Interviewer: The target is Flavin reductase like domain-containing protein: MKRPWNIISPPVYSLLTYDEQGKVNMNICTYVSAVSMKPKMYSIAIDYTTKTYKNLEKSSKVVLQLLSASNLKVIRKLGKISGKLFDKDRYLNSYNLLQSWKDYNVLKDTCALIELEKKSVVNNHGDHAIFFFDVTGFKTISEKNVLSFQDLVDNRIIL

The starting nanobody, numbered sequentially, is: EVQLVESGGGLVQPGGSLRLSCAASGFTVKDYATSWVRQAPGKGLEWIGRITSSGTTDYNPSLKSLVTISRDNSKNTLYLQMNSLRAEDTATYYCAKPRHPGATGPPGIRGLAYWGQGTTVTVSS

The predicted pose of the binder on its target:
């Protein structure tokens, strides 16, 4: 029997950030919630130990990518190895997996792109910081085939 | 069209102060980690510092006590305040930004994609 927080399979996102060399970094995240309508806001929990967390210390502009089933193979590669040990930027460019959106290098074939501006961070004694963002732009690409957490489990990308 | 226009240069006496401005157009200045860079006559480029999209400032350690970088988002303008100026601070001063919003990059001139034409500061008795 599933634990309570695993019963409902959340959609899977990737948060685009840039590192100190201007290279693209992307994580896999599911701790994502819309938390205000006016202004439109998201909360995202980010593990303190990740490259994404480090990138957010100095940057307020990021892109939240609602992933599609078409992104599964890409996310398998990106999710298994830390950006600290694997050149995600080179991988994404070598396979022509990126496109330009609002001067960001975003994944192709996602369901939606959401430009975010960091407004605050709540640190806690858990393993994730909670970041709050305003939505500053967006694009809906496809309402179908949203990648789910269960899809990651079924394809053995996680556990 | 992306443009960066520096102003406020001129002649200043040693020990004096000066505030330079960098007016931005074609982009929102707060979204980028915009830098100040200078070039003294006959010398290479020297990175002064930047203000990141989060509002954090980073400075060249050798200049940190002499300069303050700030940003006025309502005017889409970056500022460089310089104090206790010396003859060796005579240079052309540039503002420059990276290509991508939210990109910070390493401290220094690497990754700066768009540059202004510069404003000249002369520190002389």

Designer: All structures and binding effects here are computed, and would need experiments to confirm them.

Interviewer: Is the binder swap pair T52->A/G105->E favourable?

Designer: No, it is predicted to be unfavourable. In the parent, our best design so far, T52 and G105 hydrogen-bond to the target backbone at K58 and E20, respectively. This candidate has no reliable placement, and neither swap can be singled out.

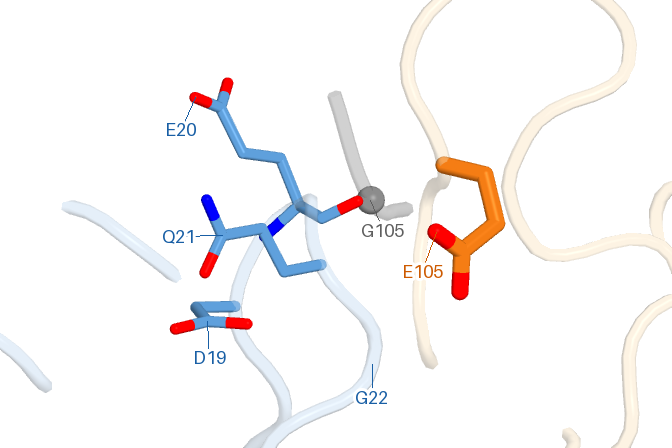
G105->E near target D19, E20 and Q21, with the old side chain gray, the new orange and target residues blue. Here and below, any dashes link polar atoms that lie close in one sampled model; the description keeps to bonds found in a majority of the models.

Interviewer: Should I expect R110->D to leave binding intact, or change it?

Designer: Expect a change for the better. Neither side chain contacts the target steadily, so contacts don't explain why reversing the charge helps. This becomes the parent.

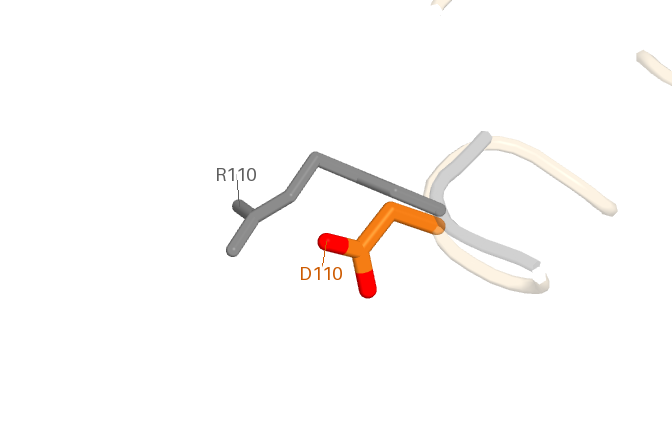
R110->D, with no target residue near enough to draw.

Interviewer: Could S54->R/P101->Q give a tighter hold?

Designer: No, a far looser one is predicted. S54 hydrogen-bonds to the backbone of target K58, while P101 rests against target D103 and Y104. With both replaced, no dependable pose emerges.

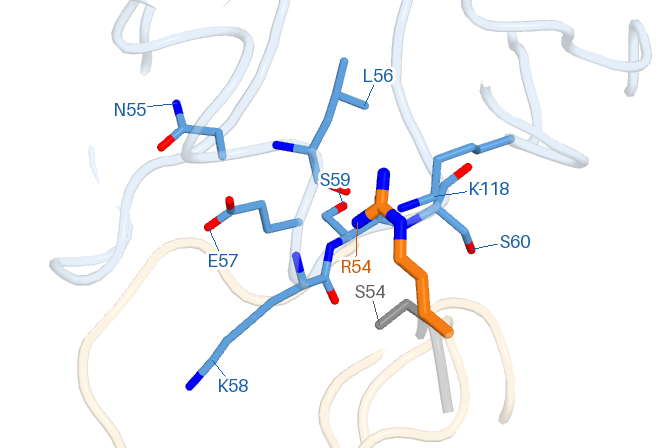
S54->R overlaid on the parent's pose, near target K58, S59 and S60.

Interviewer: Is G105->P a favourable change?

Designer: No, it is modelled as highly unfavourable, with no convincing pose. G105 shares a backbone hydrogen bond with target E20. Proline lacks an amide hydrogen and restricts the backbone, so this loop may need glycine's freedom.

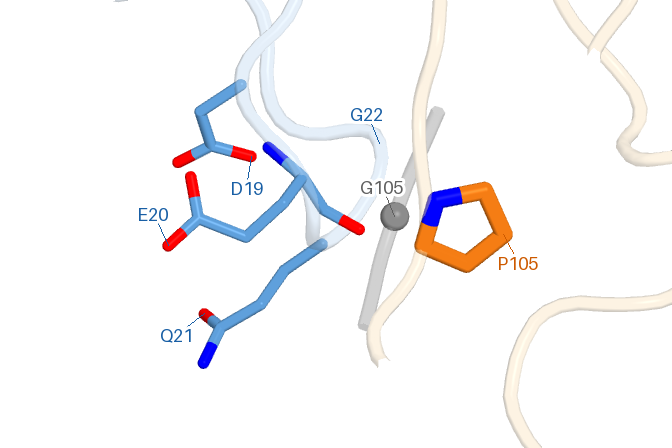
G105->P beside target D19, E20 and Q21.

Interviewer: Would R99->Y/G105->R leave binding intact?

Designer: No, predicted binding is far worse, and the placement is uncertain. R99 only grazes target D103, whereas G105 bonds to target E20. Losing glycine is again a plausible cause, though tyrosine may contribute.

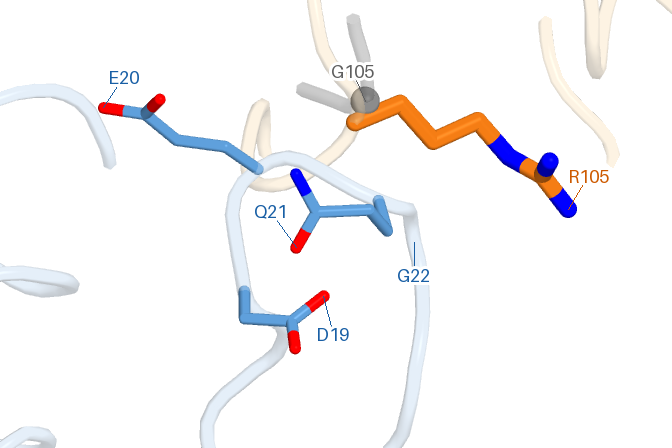
G105->R overlaid on the parent's pose, near target E20 and Q21.

Interviewer: Could S53->Y/P101->S tighten the hold?

Designer: No, the computed hold is much looser, without a settled pose. S53 hydrogen-bonds to target S60, and P101 lies against target D103 and Y104. Tyrosine may crowd the first site, or serine may lose the ring's packing at the second.

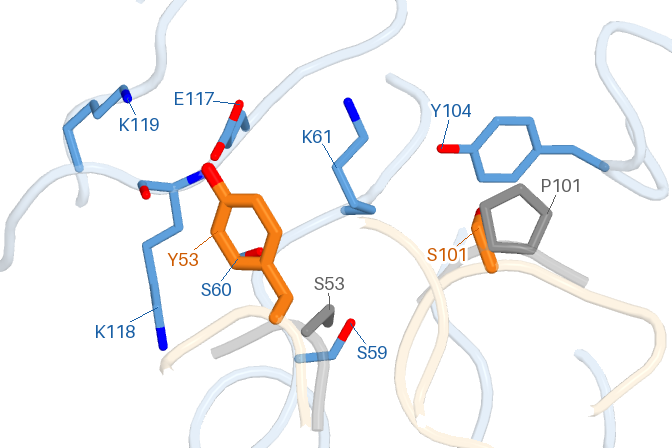
S53->Y/P101->S overlaid on the parent's pose, near target S60, K61 and Y104.

Interviewer: Would you call T104->P/P106->G favourable?

Designer: Yes, it is predicted to be favourable, and both swaps carry forward. T104 skims target D19 and K58, while P104 packs against both and E20. G106 gives up proline's contact with target Q21 and just brushes E20. Relocating the rigid residue may seat the loop better.

The pose also shifts. Binder R50 bonds to target K58's backbone in place of binder T52, and S53 gains a bond to target S60 and packing against K61. Binder K30 loses its salt bridge to target E117, and binder D31 its packing against target K61.

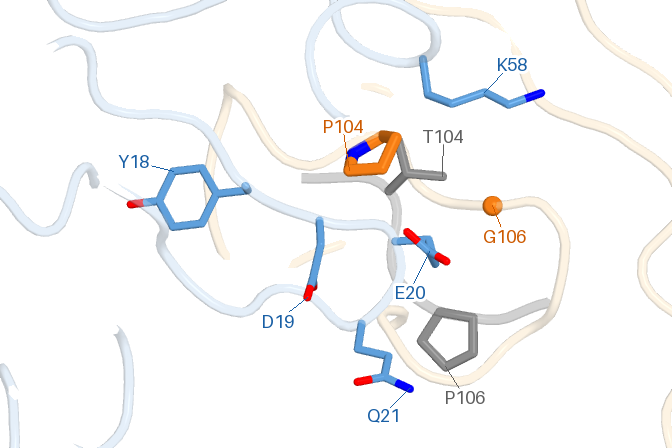
T104->P/P106->G beside target D19, E20, Q21 and K58.

Interviewer: Should I expect S53->Y/P101->R/G106->D to change binding?

Designer: Yes, expect it to be much worse, with no trustworthy pose. The parent's S53 bonds to target S60 and E117, P101 meets target D103 and Y104, and G106 makes little contact. Larger residues may not fit at 53 or 101.

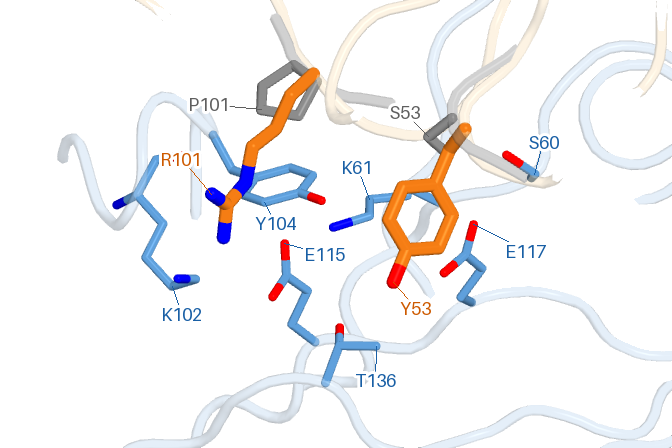
S53->Y/P101->R overlaid on the parent's pose, near target S60, Y104 and E117.

Interviewer: Could S54->H/I109->T strengthen the grip?

Designer: No, the predicted grip stays similar, so the parent stays. H54 trades serine's backbone hydrogen bond to target E117 for packing against target S60, perhaps an even exchange. Position 109 has no stable contact either way.

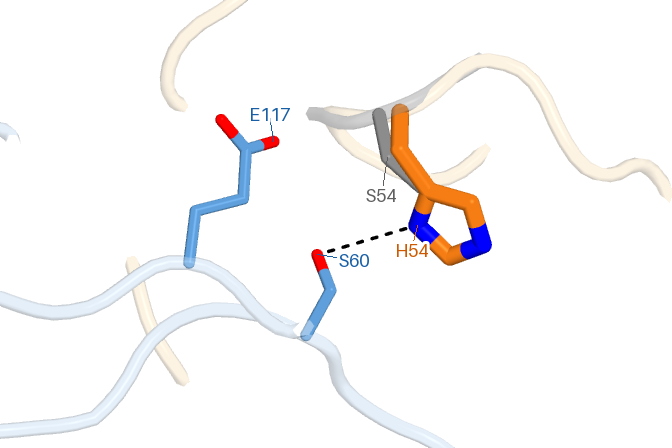
S54->H beside target S60 and E117.

Interviewer: Is Y32->F/R50->L/G102->R favourable?

Designer: No, it is computed to be very unfavourable, with no clear placement. In the parent, these positions hydrogen-bond to target D103, K58 and S59, respectively. Phenylalanine and leucine lack the bonding groups, and arginine may crowd glycine's spot.

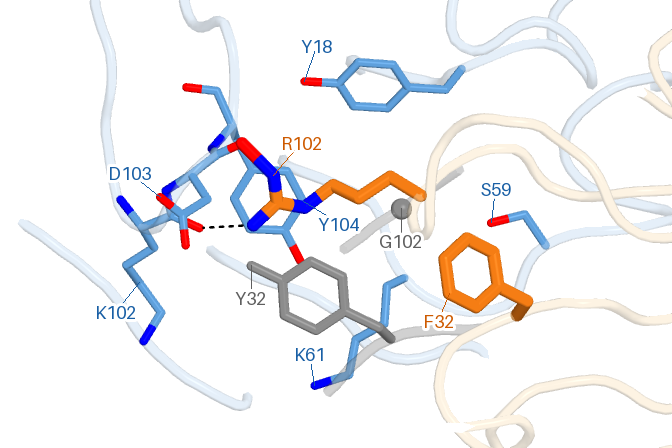
Y32->F/G102->R near target Y18, S59 and D103.

Interviewer: Does Y32->K/R50->E/S53->H preserve binding or change it?

Designer: The prediction is a large change for the worse, with no credible pose. All three original residues make hydrogen bonds, reaching target D103, K58, S60 and E117. Offering opposite charges to target D103 and K58 apparently doesn't compensate.

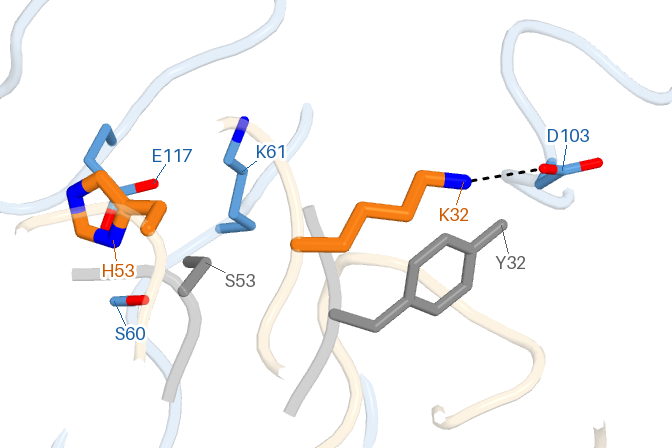
Y32->K/S53->H near target S60, D103 and E117.

Interviewer: Might Y32->I/R50->Q/S54->Y hold more tightly?

Designer: No, far more loosely in the model, which cannot place it reliably. The parent's bonds to target D103, K58 and E117 are all at stake. Isoleucine has no hydroxyl and glutamine is shorter than arginine, but the effects can't be separated.

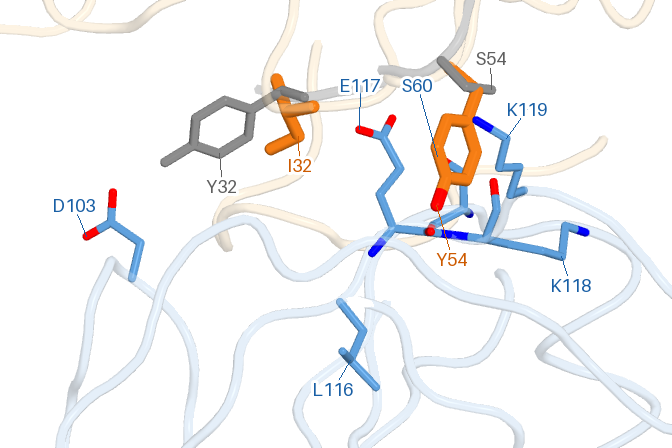
Y32->I/S54->Y overlaid on the parent's pose, near target D103 and E117.

Interviewer: Does S54->K/P104->N favour binding?

Designer: No, it is predicted to be strongly unfavourable, leaving the pose unresolved. S54's backbone bonds to target E117, and P104 nestles against target D19, E20 and K58. Losing the ring may unsettle that loop, though lysine could also matter.

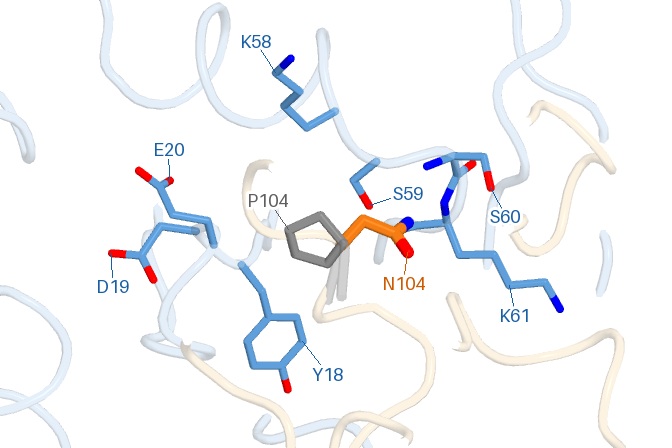
P104->N overlaid on the parent's pose, near target D19, E20 and K58.

Interviewer: Should K30->S/T52->N/I109->T leave binding intact, or change it?

Designer: It changes predicted binding for the better, and becomes the parent. Positions 30 and 109 lack steady contacts before and after, and 52 still only brushes target K58 and S60. The contacts leave this gain unexplained.

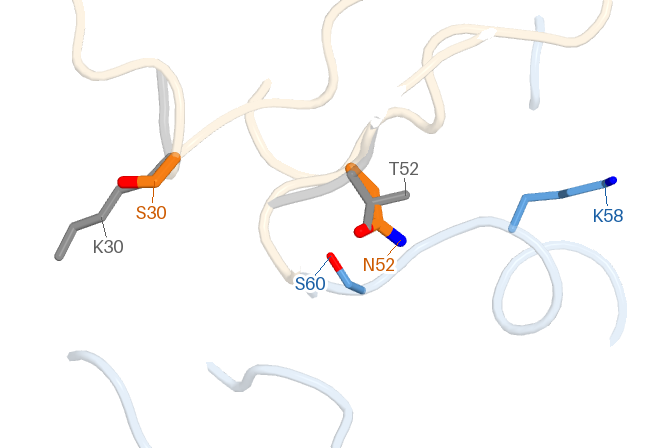
K30->S/T52->N with target K58 and S60.

Interviewer: Could P104->T/D110->R give a firmer hold?

Designer: No, a much weaker one is predicted. T104 keeps proline's packing against target K58 but loses D19 and E20. R110 leans on target Q21, where D110 only grazed target E20 and Q21. Binder R50 also loses its bond to target K58 and sits near that residue's positive charge, suggesting repulsion.

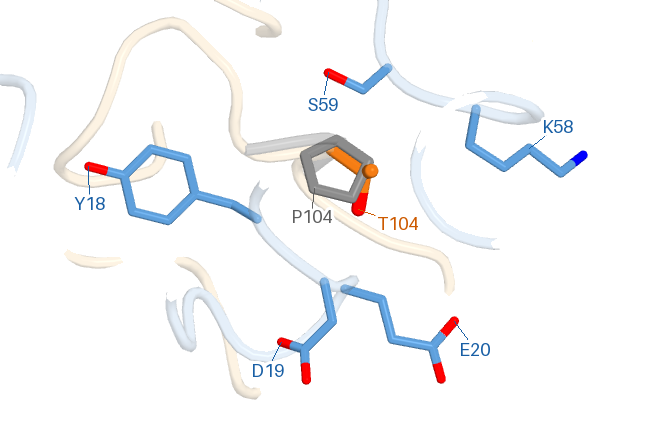
P104->T beside target D19, E20 and K58.

Interviewer: Is S53->A/S54->F/P104->T favourable?

Designer: No, it is modelled as markedly unfavourable, with no secure pose. The parent's two serines supply bonds to target S60 and E117, and its proline packs against target D19, E20 and K58. Disturbing two contact loops together may be too much.

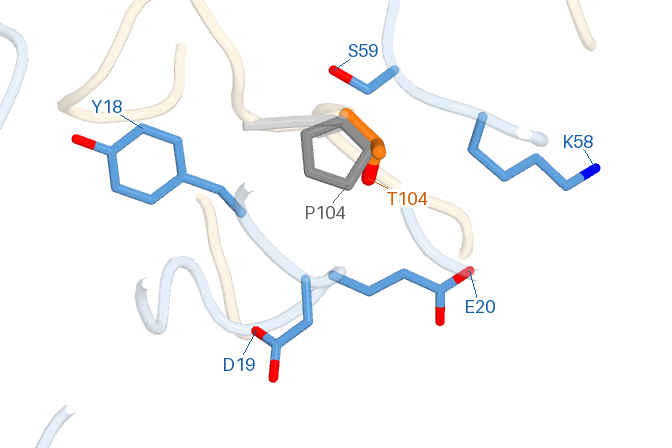
P104->T near target Y18, D19, E20 and K58.

Interviewer: Would H100->F/G102->Q/P104->T alter binding?

Designer: Yes, expect it to be far worse, with no dependable placement. H100 packs against target Y18 and hydrogen-bonds to target N105 and the D103 backbone, bonds phenylalanine's ring cannot make. G102's bond to target S59 and P104's packing are also at risk.

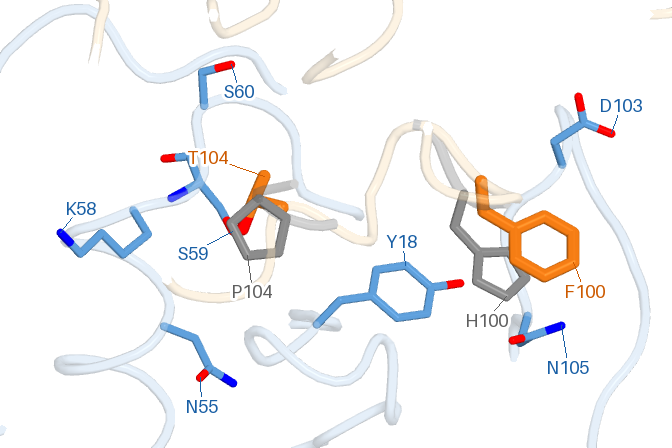
H100->F/P104->T overlaid on the parent's pose, near target Y18, K58, D103 and N105.

Interviewer: Could G102->E tighten the hold?

Designer: No, the predicted hold is far looser, with no convincing pose. G102's backbone bonds to target S59. That close approach probably leaves little room for a side chain, consistent with the arginine and glutamine candidates.

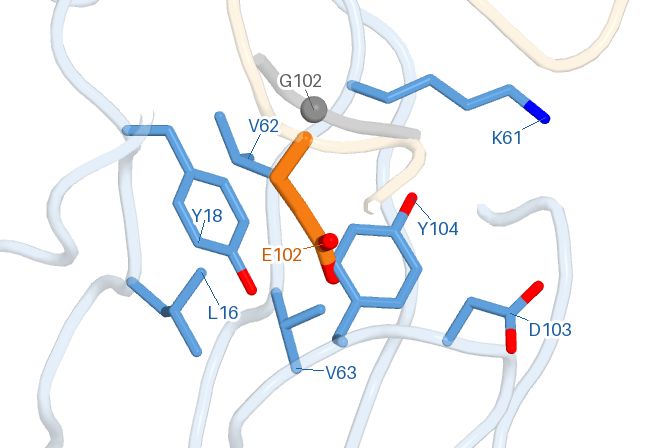
G102->E overlaid on the parent's pose, near target Y18, K61 and Y104.

Interviewer: Which design is best overall?

Designer: The one carrying K30->S/T52->N/T104->P/P106->G/I109->T/R110->D. It is predicted to bind far better than the start, with moderate confidence in its interface: EVQLVESGGGLVQPGGSLRLSCAASGFTVSDYATSWVRQAPGKGLEWIGRINSSGTTDYNPSLKSLVTISRDNSKNTLYLQMNSLRAEDTATYYCAKPRHPGAPGGPGTDGLAYWGQGTTVTVSS

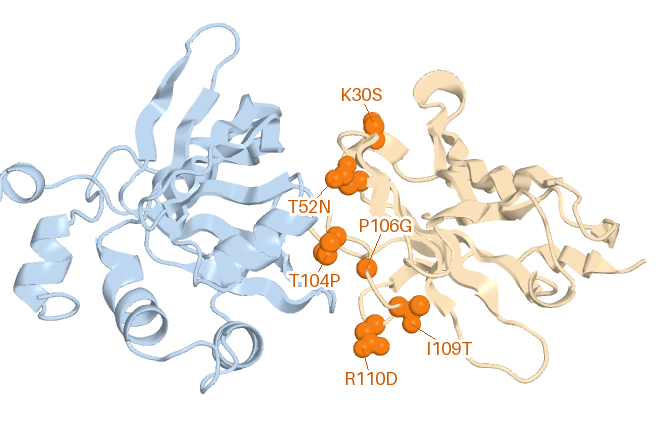
The final complex, with the target pale blue, the binder pale orange and side chains changed from the start as orange spheres.

Interviewer: What does this target want from a binder?

Designer: The predictions favour a closely fitted CDR3 loop. Binder H100 supplies a hydrogen-bonding ring at target Y18, D103 and N105, with the binder's small A103 also against Y18. Proline at 101 packs against target D103 and Y104, and proline at 104 against target D19, E20 and K58.

Around that loop, they favour polar partners: binder D31 and D58 form salt bridges with target K61 and K58, while binder Y32, R50 and S53 hydrogen-bond to target D103, K58, and S60 with E117, respectively. Aspartate is preferred to arginine at binder 110, for unclear reasons.

Avoid replacing binder G102 or G105, where single swaps give the clearest warnings. Bulk at 53 and loss of either proline also look costly, though that evidence comes only from combined swaps.